Scientist: The target is an HTH LytTR-type domain-containing protein from Erysipelotrichales: MKIKNDTKSLSIGIEFDSFDEKDKVLASIQNMNTKIPCYKREKKYLLNIDSIYYIDLIDKNTFIFTKDDCFESPLWLYQIEELLNEDFIRASKSTLFNMQHIKSLKADIGSRVIVYLDNGDQILVSRKYAKEFKKRLGGV

The starting design is an 88-residue minibinder: MSEEELSEELKEKFRKIYFADPEELIEALWKLFSEDDEEKEEKLPILLFVIRIIRHKYPEIKSPEEYSEVLFEYFDRFYKRSKEAVNQ

Predicted complex (target, then binder):
């Protein structure tokens, strides 16, 4: 099976070459079906969690950022956390980000980590959360 | 210093962010505030958020002056809301 990933699209063309690859693709498809309710202006949307880059809680409002767009959610951050998968991690008390979209990292603004996402956005992982983040990256 | 003079001082700082290397945005923002700015921990997350919003809503901004005005407008709005929420 060959999986063709396109950074512009969540659509995947699927060709199966082995049972092991089929199982990986099926797990990915199930993960892509998890949806987060949100809105933009007055329209309602359901977002696949794989399309989410990061989530900010600002002024009691939850903002969800995708590659090129921004939505609001009626859910509290803790409710959204319960719907997310293992690819999401906390950067601070107010920010979660999806590790799938990391492009690169830069350590050291005082034990903090700067995460560069592949859409050009940057996340600051605070000191409190940087230790667990580095541990998730293989003990760095 | 008057409220208007403080606003213009902040707008001048924000003009510098327009010219910042995109790869060094957080570092540039960190340097905008002195080490002894007691509100730095509160201001930085709001400023990051506002810059992200501007990137998504106003990708066509092509002047440091327009950028600084929009950034100030949004930062002032969200920062004032943040202060009001704490004081309640």
């Amino acid at each position: 099976m060959k999986i063709k990933n396109d950074t512009k699209s969540l659509s995947i063309g699927i060709e199966f070459d082995s049972f092991d690859e089929k199982d990986k693709v099926l797990a990915s498809i199930q993960n892509m079906n998890t949806k987060i309710p949100c809105y933009k202006r007055e329209k309602k949307y359901l977002l696949n969690i794989d399309s989410i880059y990061y989530i900010d809680l600002i002024d009691k409002n939850t903002f969800i950022f995708t590659k090129d767009d921004c939505f609001e959610s009626p859910l509290w951050l803790y409710q959204i956390e319960e719907l997310l998968n293992e690819d999401f991690i906390r950067a601070s008390k107010s920010t979660l980000f999806n590790m799938q979209h990391i492009k690169s990292l830069k350590a050291d603004i005082g034990s903090r980590v700067i995460v560069y996402l592949d859409n050009g956005d940057q996340i600051l992982v605070s000191r409190k959360y940087a230790k667990e983040f580095k541990k998730r990256l293989g003990g760095v | 210093m008057s409220e208007e003079e403080l606003s213009e001082e902040l707008k001048e700082k924000f003009r510098k962010i327009y010219f910042a290397d995109p790869e060094e945005l957080i570092e540039a923002l960190w340097k905008l505030f002195s080490e002894d700015d007691e509100e730095k921990e509160e201001k930085l997350p709001i400023l990051l958020f506002v810059i992200r919003i501007i990137r998504h809503k106003y990708p066509e901004i092509k002047s440091p002056e327009e950028y600084s005005e929009v950034l100030f407008e949004y930062f002032d709005r969200f920062y004032k809301r943040s202060k009001e929420a704490v004081n309640q």

Where do they meet?

Colleague: Mostly on the target's strands. Binder helix 2 lies against target I114 and L124, and helix 3 covers target I58, F63 and F65. Salt bridges reach target D56, D59, K106, R112 and D121. All structures and binding effects here are computed, and would need confirming by experiment.

Scientist: Would F49W/R81Q hurt the binder's grip?

Colleague: Yes, predicted binding weakens, so the start remains the incumbent. Binder F49 rests on target I58, F63 and F65, and binder R81 pairs with target D59. The candidate has no reliable pose, and neither substitution can be blamed alone.

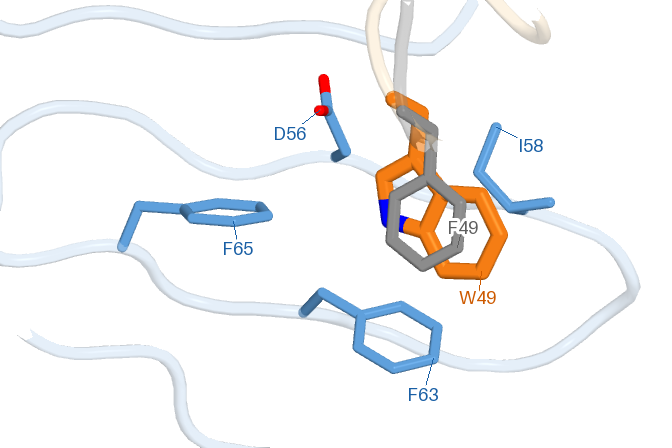
F49W near target I58, F63 and F65, with the old side chain gray, the new orange and target residues blue. The close-ups each come from a single predicted structure, whose polar contacts are dashed; the discussion ignores those that don't recur across predictions.

Scientist: Does W30E/I53F leave binding better or worse?

Colleague: Better, by prediction, and both are kept. In helix 2, E30 trades tryptophan's packing against target I109 and R112 for a salt bridge to that arginine, despite the like charge of target D108 nearby. In helix 3, position 53 moves from target F65 to F63 and C70. Charge pairing, aromatic packing or both could explain the gain.

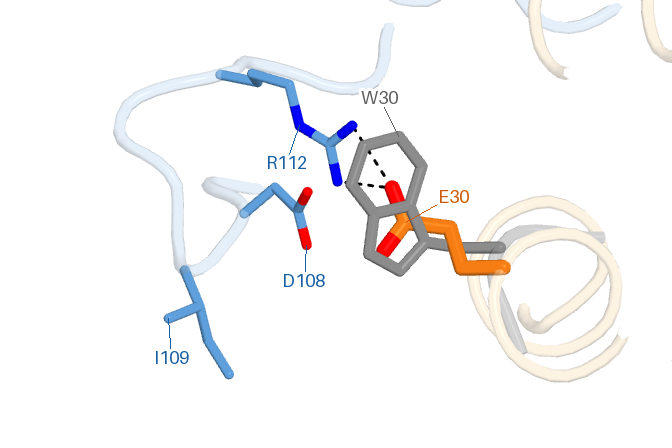
W30E beside target D108, I109 and R112.

Scientist: How does F49R compare with the incumbent?

Colleague: Its predicted affinity falls far short, and no dependable pose emerges. The likely cause is putting a charge where a ring covered the target's hydrophobic I58, F63 and F65.

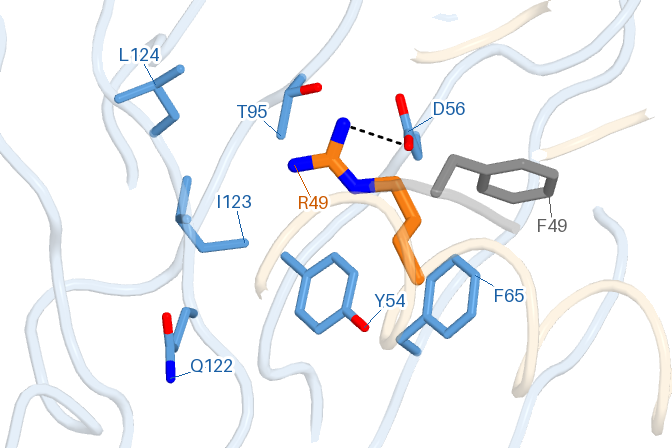
F49R with target Y54, D56 and F65.

Scientist: Which way does F49D shift affinity?

Colleague: Sharply downward, in the prediction, again without a trustworthy pose. Since both charges fare badly, this helix 3 position probably needs a nonpolar side chain.

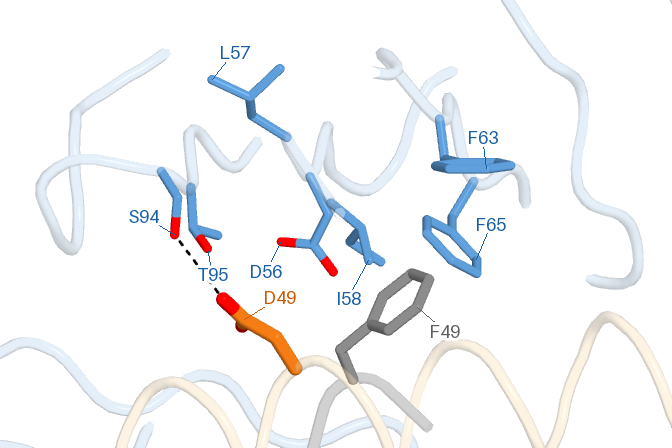
F49D with target D56, I58, F63 and F65.

Scientist: Would L25N/H56Y weaken binding?

Colleague: Yes, it is expected to. Binder L25 leans on target Q122, while binder H56 touches target F65 and D68 and hydrogen-bonds to target D121. The candidate cannot be placed with confidence, so which contacts suffer is unclear.

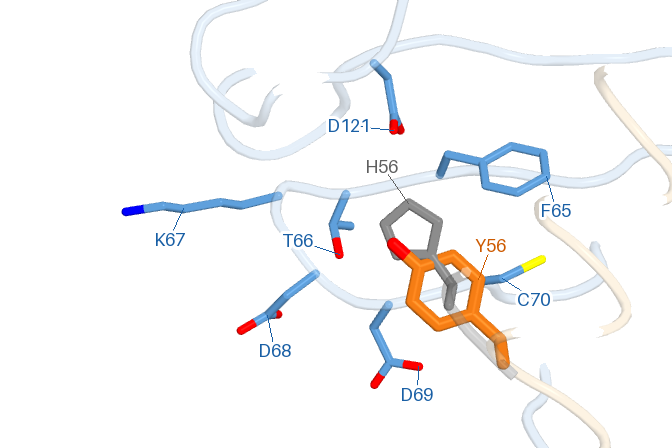
H56Y near target F65, D68 and D121.

Scientist: Tell me whether I26V/F78D binds better or worse.

Colleague: Far worse, as modelled, with no settled pose. Binder I26 meets target I114, and F78, in binder helix 4, meets target I58 and F63. Shortening one or charging the other could cost hydrophobic contact.

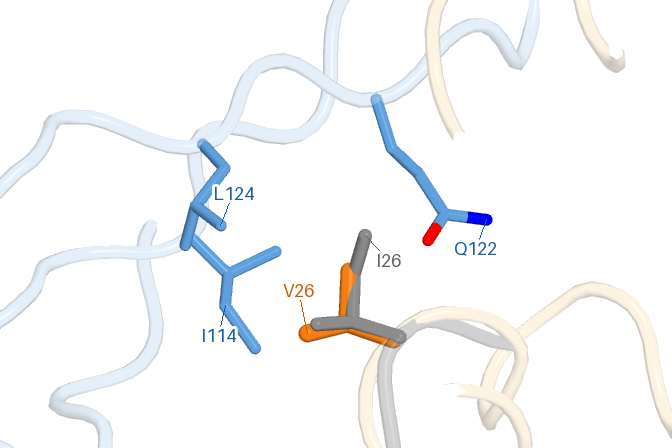
I26V beside target I114, Q122 and L124.

Scientist: How does P45Q compare in affinity?

Colleague: It is predicted to outperform the incumbent, and replaces it. Proline makes no lasting target contact, whereas glutamine hydrogen-bonds to the backbone of target L124. Binder L48 and R52 also gain packing against target I123. Removing proline may additionally steady helix 3.

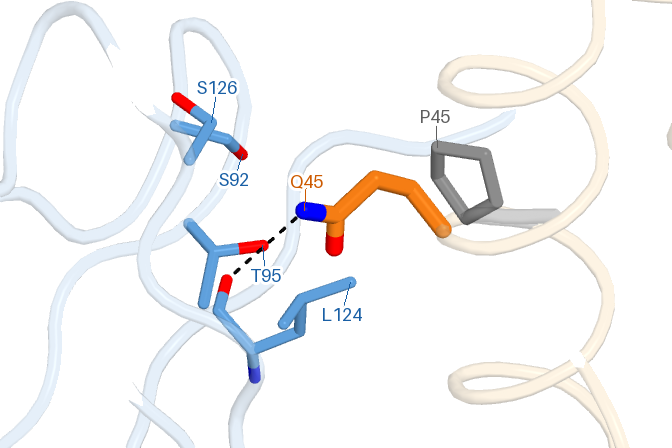
P45Q with target S92, T95, L124 and S126.

Scientist: Predict the direction for Q45E/S82A.

Colleague: Downward; computed affinity drops. E45 loses the bond to target L124 and only grazes target S92, S94 and S126. Binder position 82 has no steady target contact either way. That points toward the glutamate, though this pair doesn't isolate it.

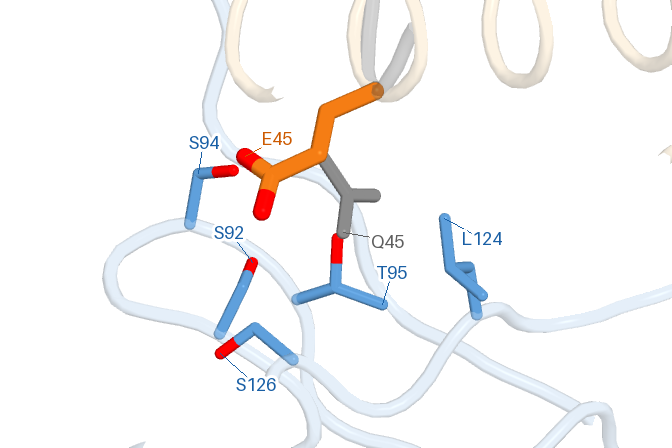
Q45E with target S92, S94, L124 and S126.

Scientist: Would F78I loosen the grip?

Colleague: No, it is predicted to tighten it, and is carried forward. Phenylalanine touches target I58 and D59; isoleucine keeps only the first. A smaller hydrophobic residue seems sufficient, although the contacts don't explain the improvement.

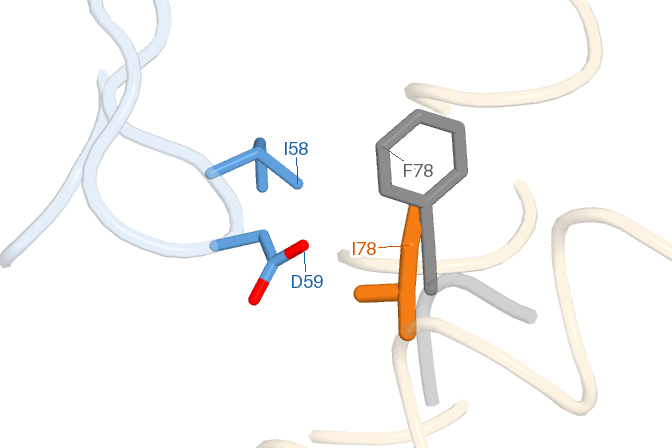
F78I beside target I58 and D59.

Scientist: Is E30G/F53E better or worse?

Colleague: Much worse, by prediction. Glycine gives up the salt bridge to target R112 and may loosen helix 2. Glutamate replaces a ring seated on target F63 and C70, and merely brushes target F65 and C70. Either loss could matter.

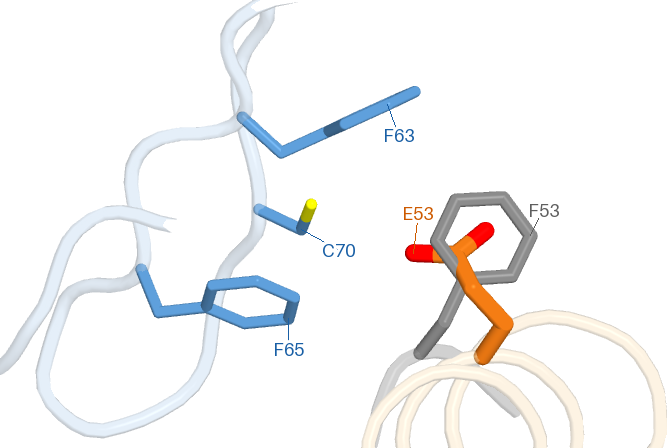
F53E near target F63, F65 and C70.

Scientist: How does L48I measure up?

Colleague: It falls short in modelled affinity. Leucine, in helix 3, contacts target Q122 and I123, while isoleucine contacts target L124 instead. The two are equal in size, so the position of the branch probably matters.

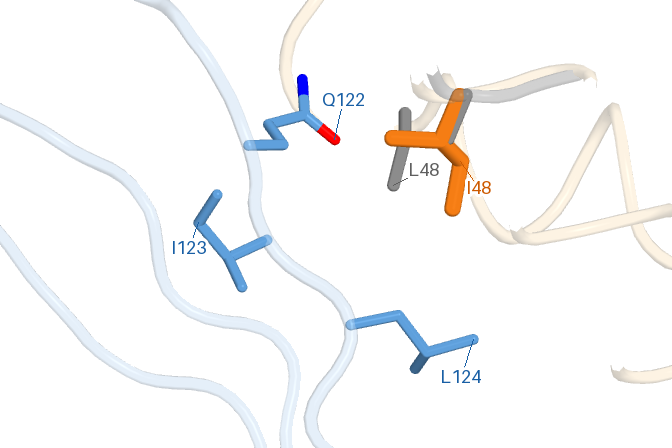
L48I with target Q122, I123 and L124.

Scientist: Where does D37E/L44I send affinity?

Colleague: Upward, as computed, making this the incumbent. Both sit in helix 3. Position 37 has no steady target contact before or after, and position 44 swaps a glancing touch on target R112 for one on target L124. Those contacts offer little explanation.

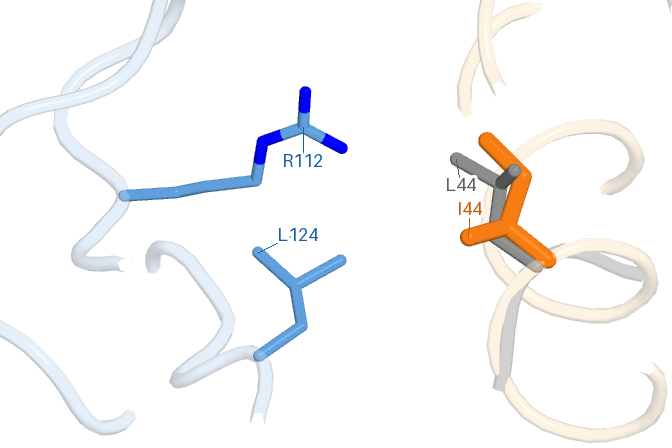
L44I near target R112 and L124.

Scientist: Would I26R hurt binding?

Colleague: Yes, the predicted loss is large. Isoleucine nestles against target I114 and L124, and the candidate has no reliable pose. A long, positive side chain presumably suits that nonpolar patch poorly, especially with target R112 nearby.

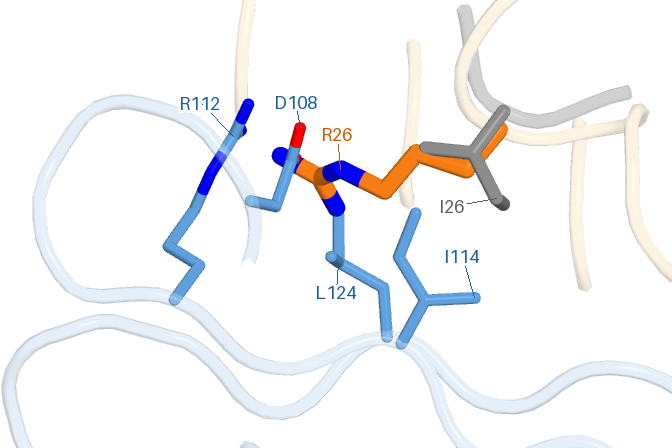
I26R laid onto the earlier design's pose, with target D108, R112, I114 and L124.

Scientist: Does I26Y/R55Y come out better or worse?

Colleague: Far worse in predicted binding. Y26 still reaches target I114 and L124, and adds I109. But Y55, in helix 3, loses arginine's salt bridge to target D121 and its hydrogen bond to the backbone of target G120. The binder also shifts. Extra bulk at 26 or lost bonds at 55 could be responsible.

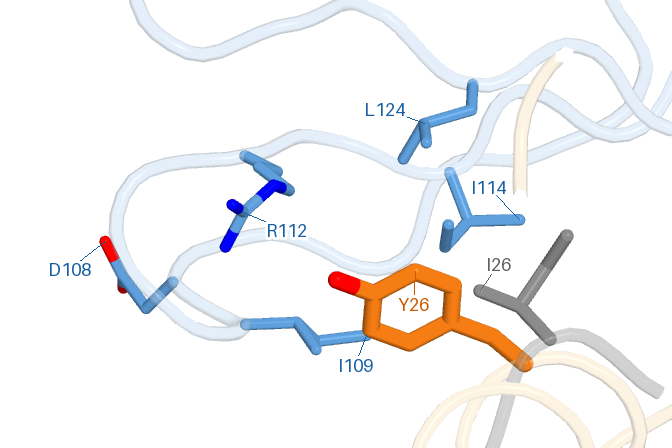
I26Y with target I109, I114 and L124.

Scientist: How does L48K/R81K compare with the incumbent?

Colleague: It is expected to bind much more weakly, and its placement is uncertain. K48 puts a charge where leucine met target I123. K81 stays positive but may not reproduce arginine's pairing with target D59. Their effects can't be separated.

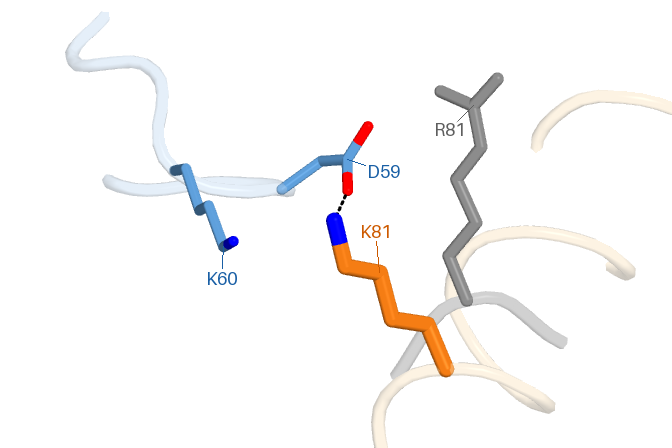
R81K beside target D59 and K60.

Scientist: Predict the shift for Q45E alone.

Colleague: Steeply downward in computed affinity. Glutamate gains a hydrogen bond to target S92 but loses the packing and backbone bond at target L124. Glutamine's amide can donate a hydrogen bond to a backbone carbonyl and a carboxylate cannot, which plausibly explains the difference.

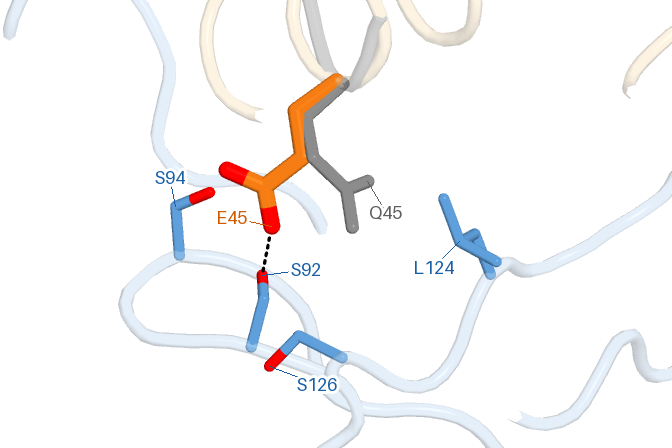
Q45E near target S92, S94, L124 and S126.

Scientist: Would I26R/R81E hurt the grip?

Colleague: Yes, severely, by prediction, leaving no credible pose. Arginine at 26 is already unfavorable alone. E81 would also face target D59 with a like charge, though its share of the loss is unknown.

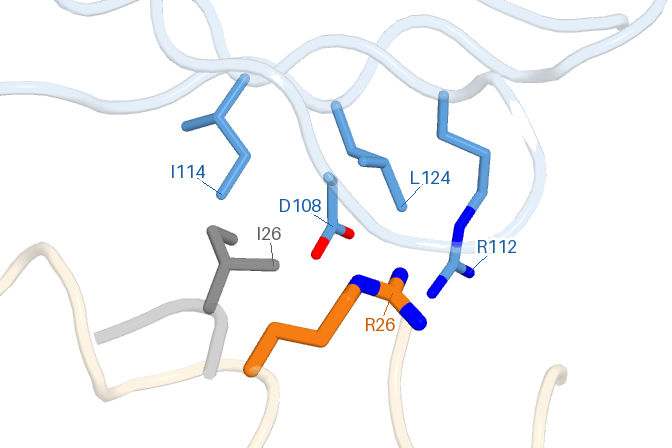
I26R with target D108, R112, I114 and L124.

Scientist: Which design ranks highest overall?

Colleague: The one carrying W30E/D37E/L44I/P45Q/I53F/F78I. It is predicted to bind far better than the start, with a confidently modelled interface: MSEEELSEELKEKFRKIYFADPEELIEALEKLFSEDEEEKEEKIQILLFVIRFIRHKYPEIKSPEEYSEVLFEYFDRIYKRSKEAVNQ

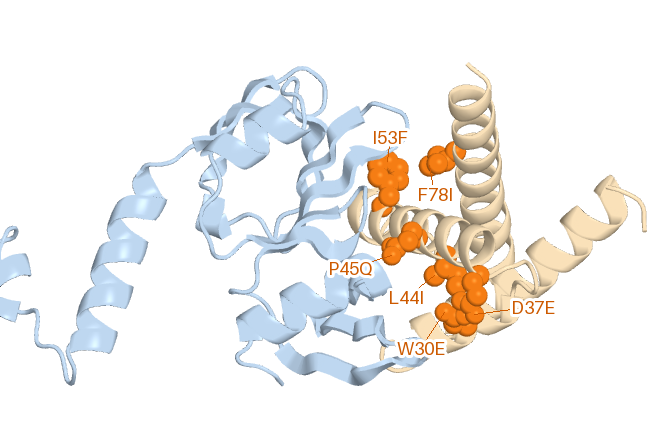
The final complex, with the target pale blue, the binder pale orange and side chains that differ from the start as orange spheres.

Scientist: What does this target want from a binder?

Colleague: The predictions favor well-fitted hydrophobic side chains along its strands: binder F49 over target I58, F63 and F65, binder I26 against target I114 and L124, binder L48 on target I123, and binder I78 on target I58. They also favor a neutral hydrogen-bond donor, glutamine, at binder position 45. Binder E30 and F53 are favored as a pair, one meeting target R112 and the other target F63 and C70.

Around these, the best model pairs binder R52, R55 and R81 with target D56, D121 and D59 respectively, and keeps binder H56 hydrogen-bonded to the target's D68 loop, though no candidate isolates their contributions. The predictions argue against charge at 49, arginine at 26, glutamate at 45 and even isoleucine in place of leucine at 48.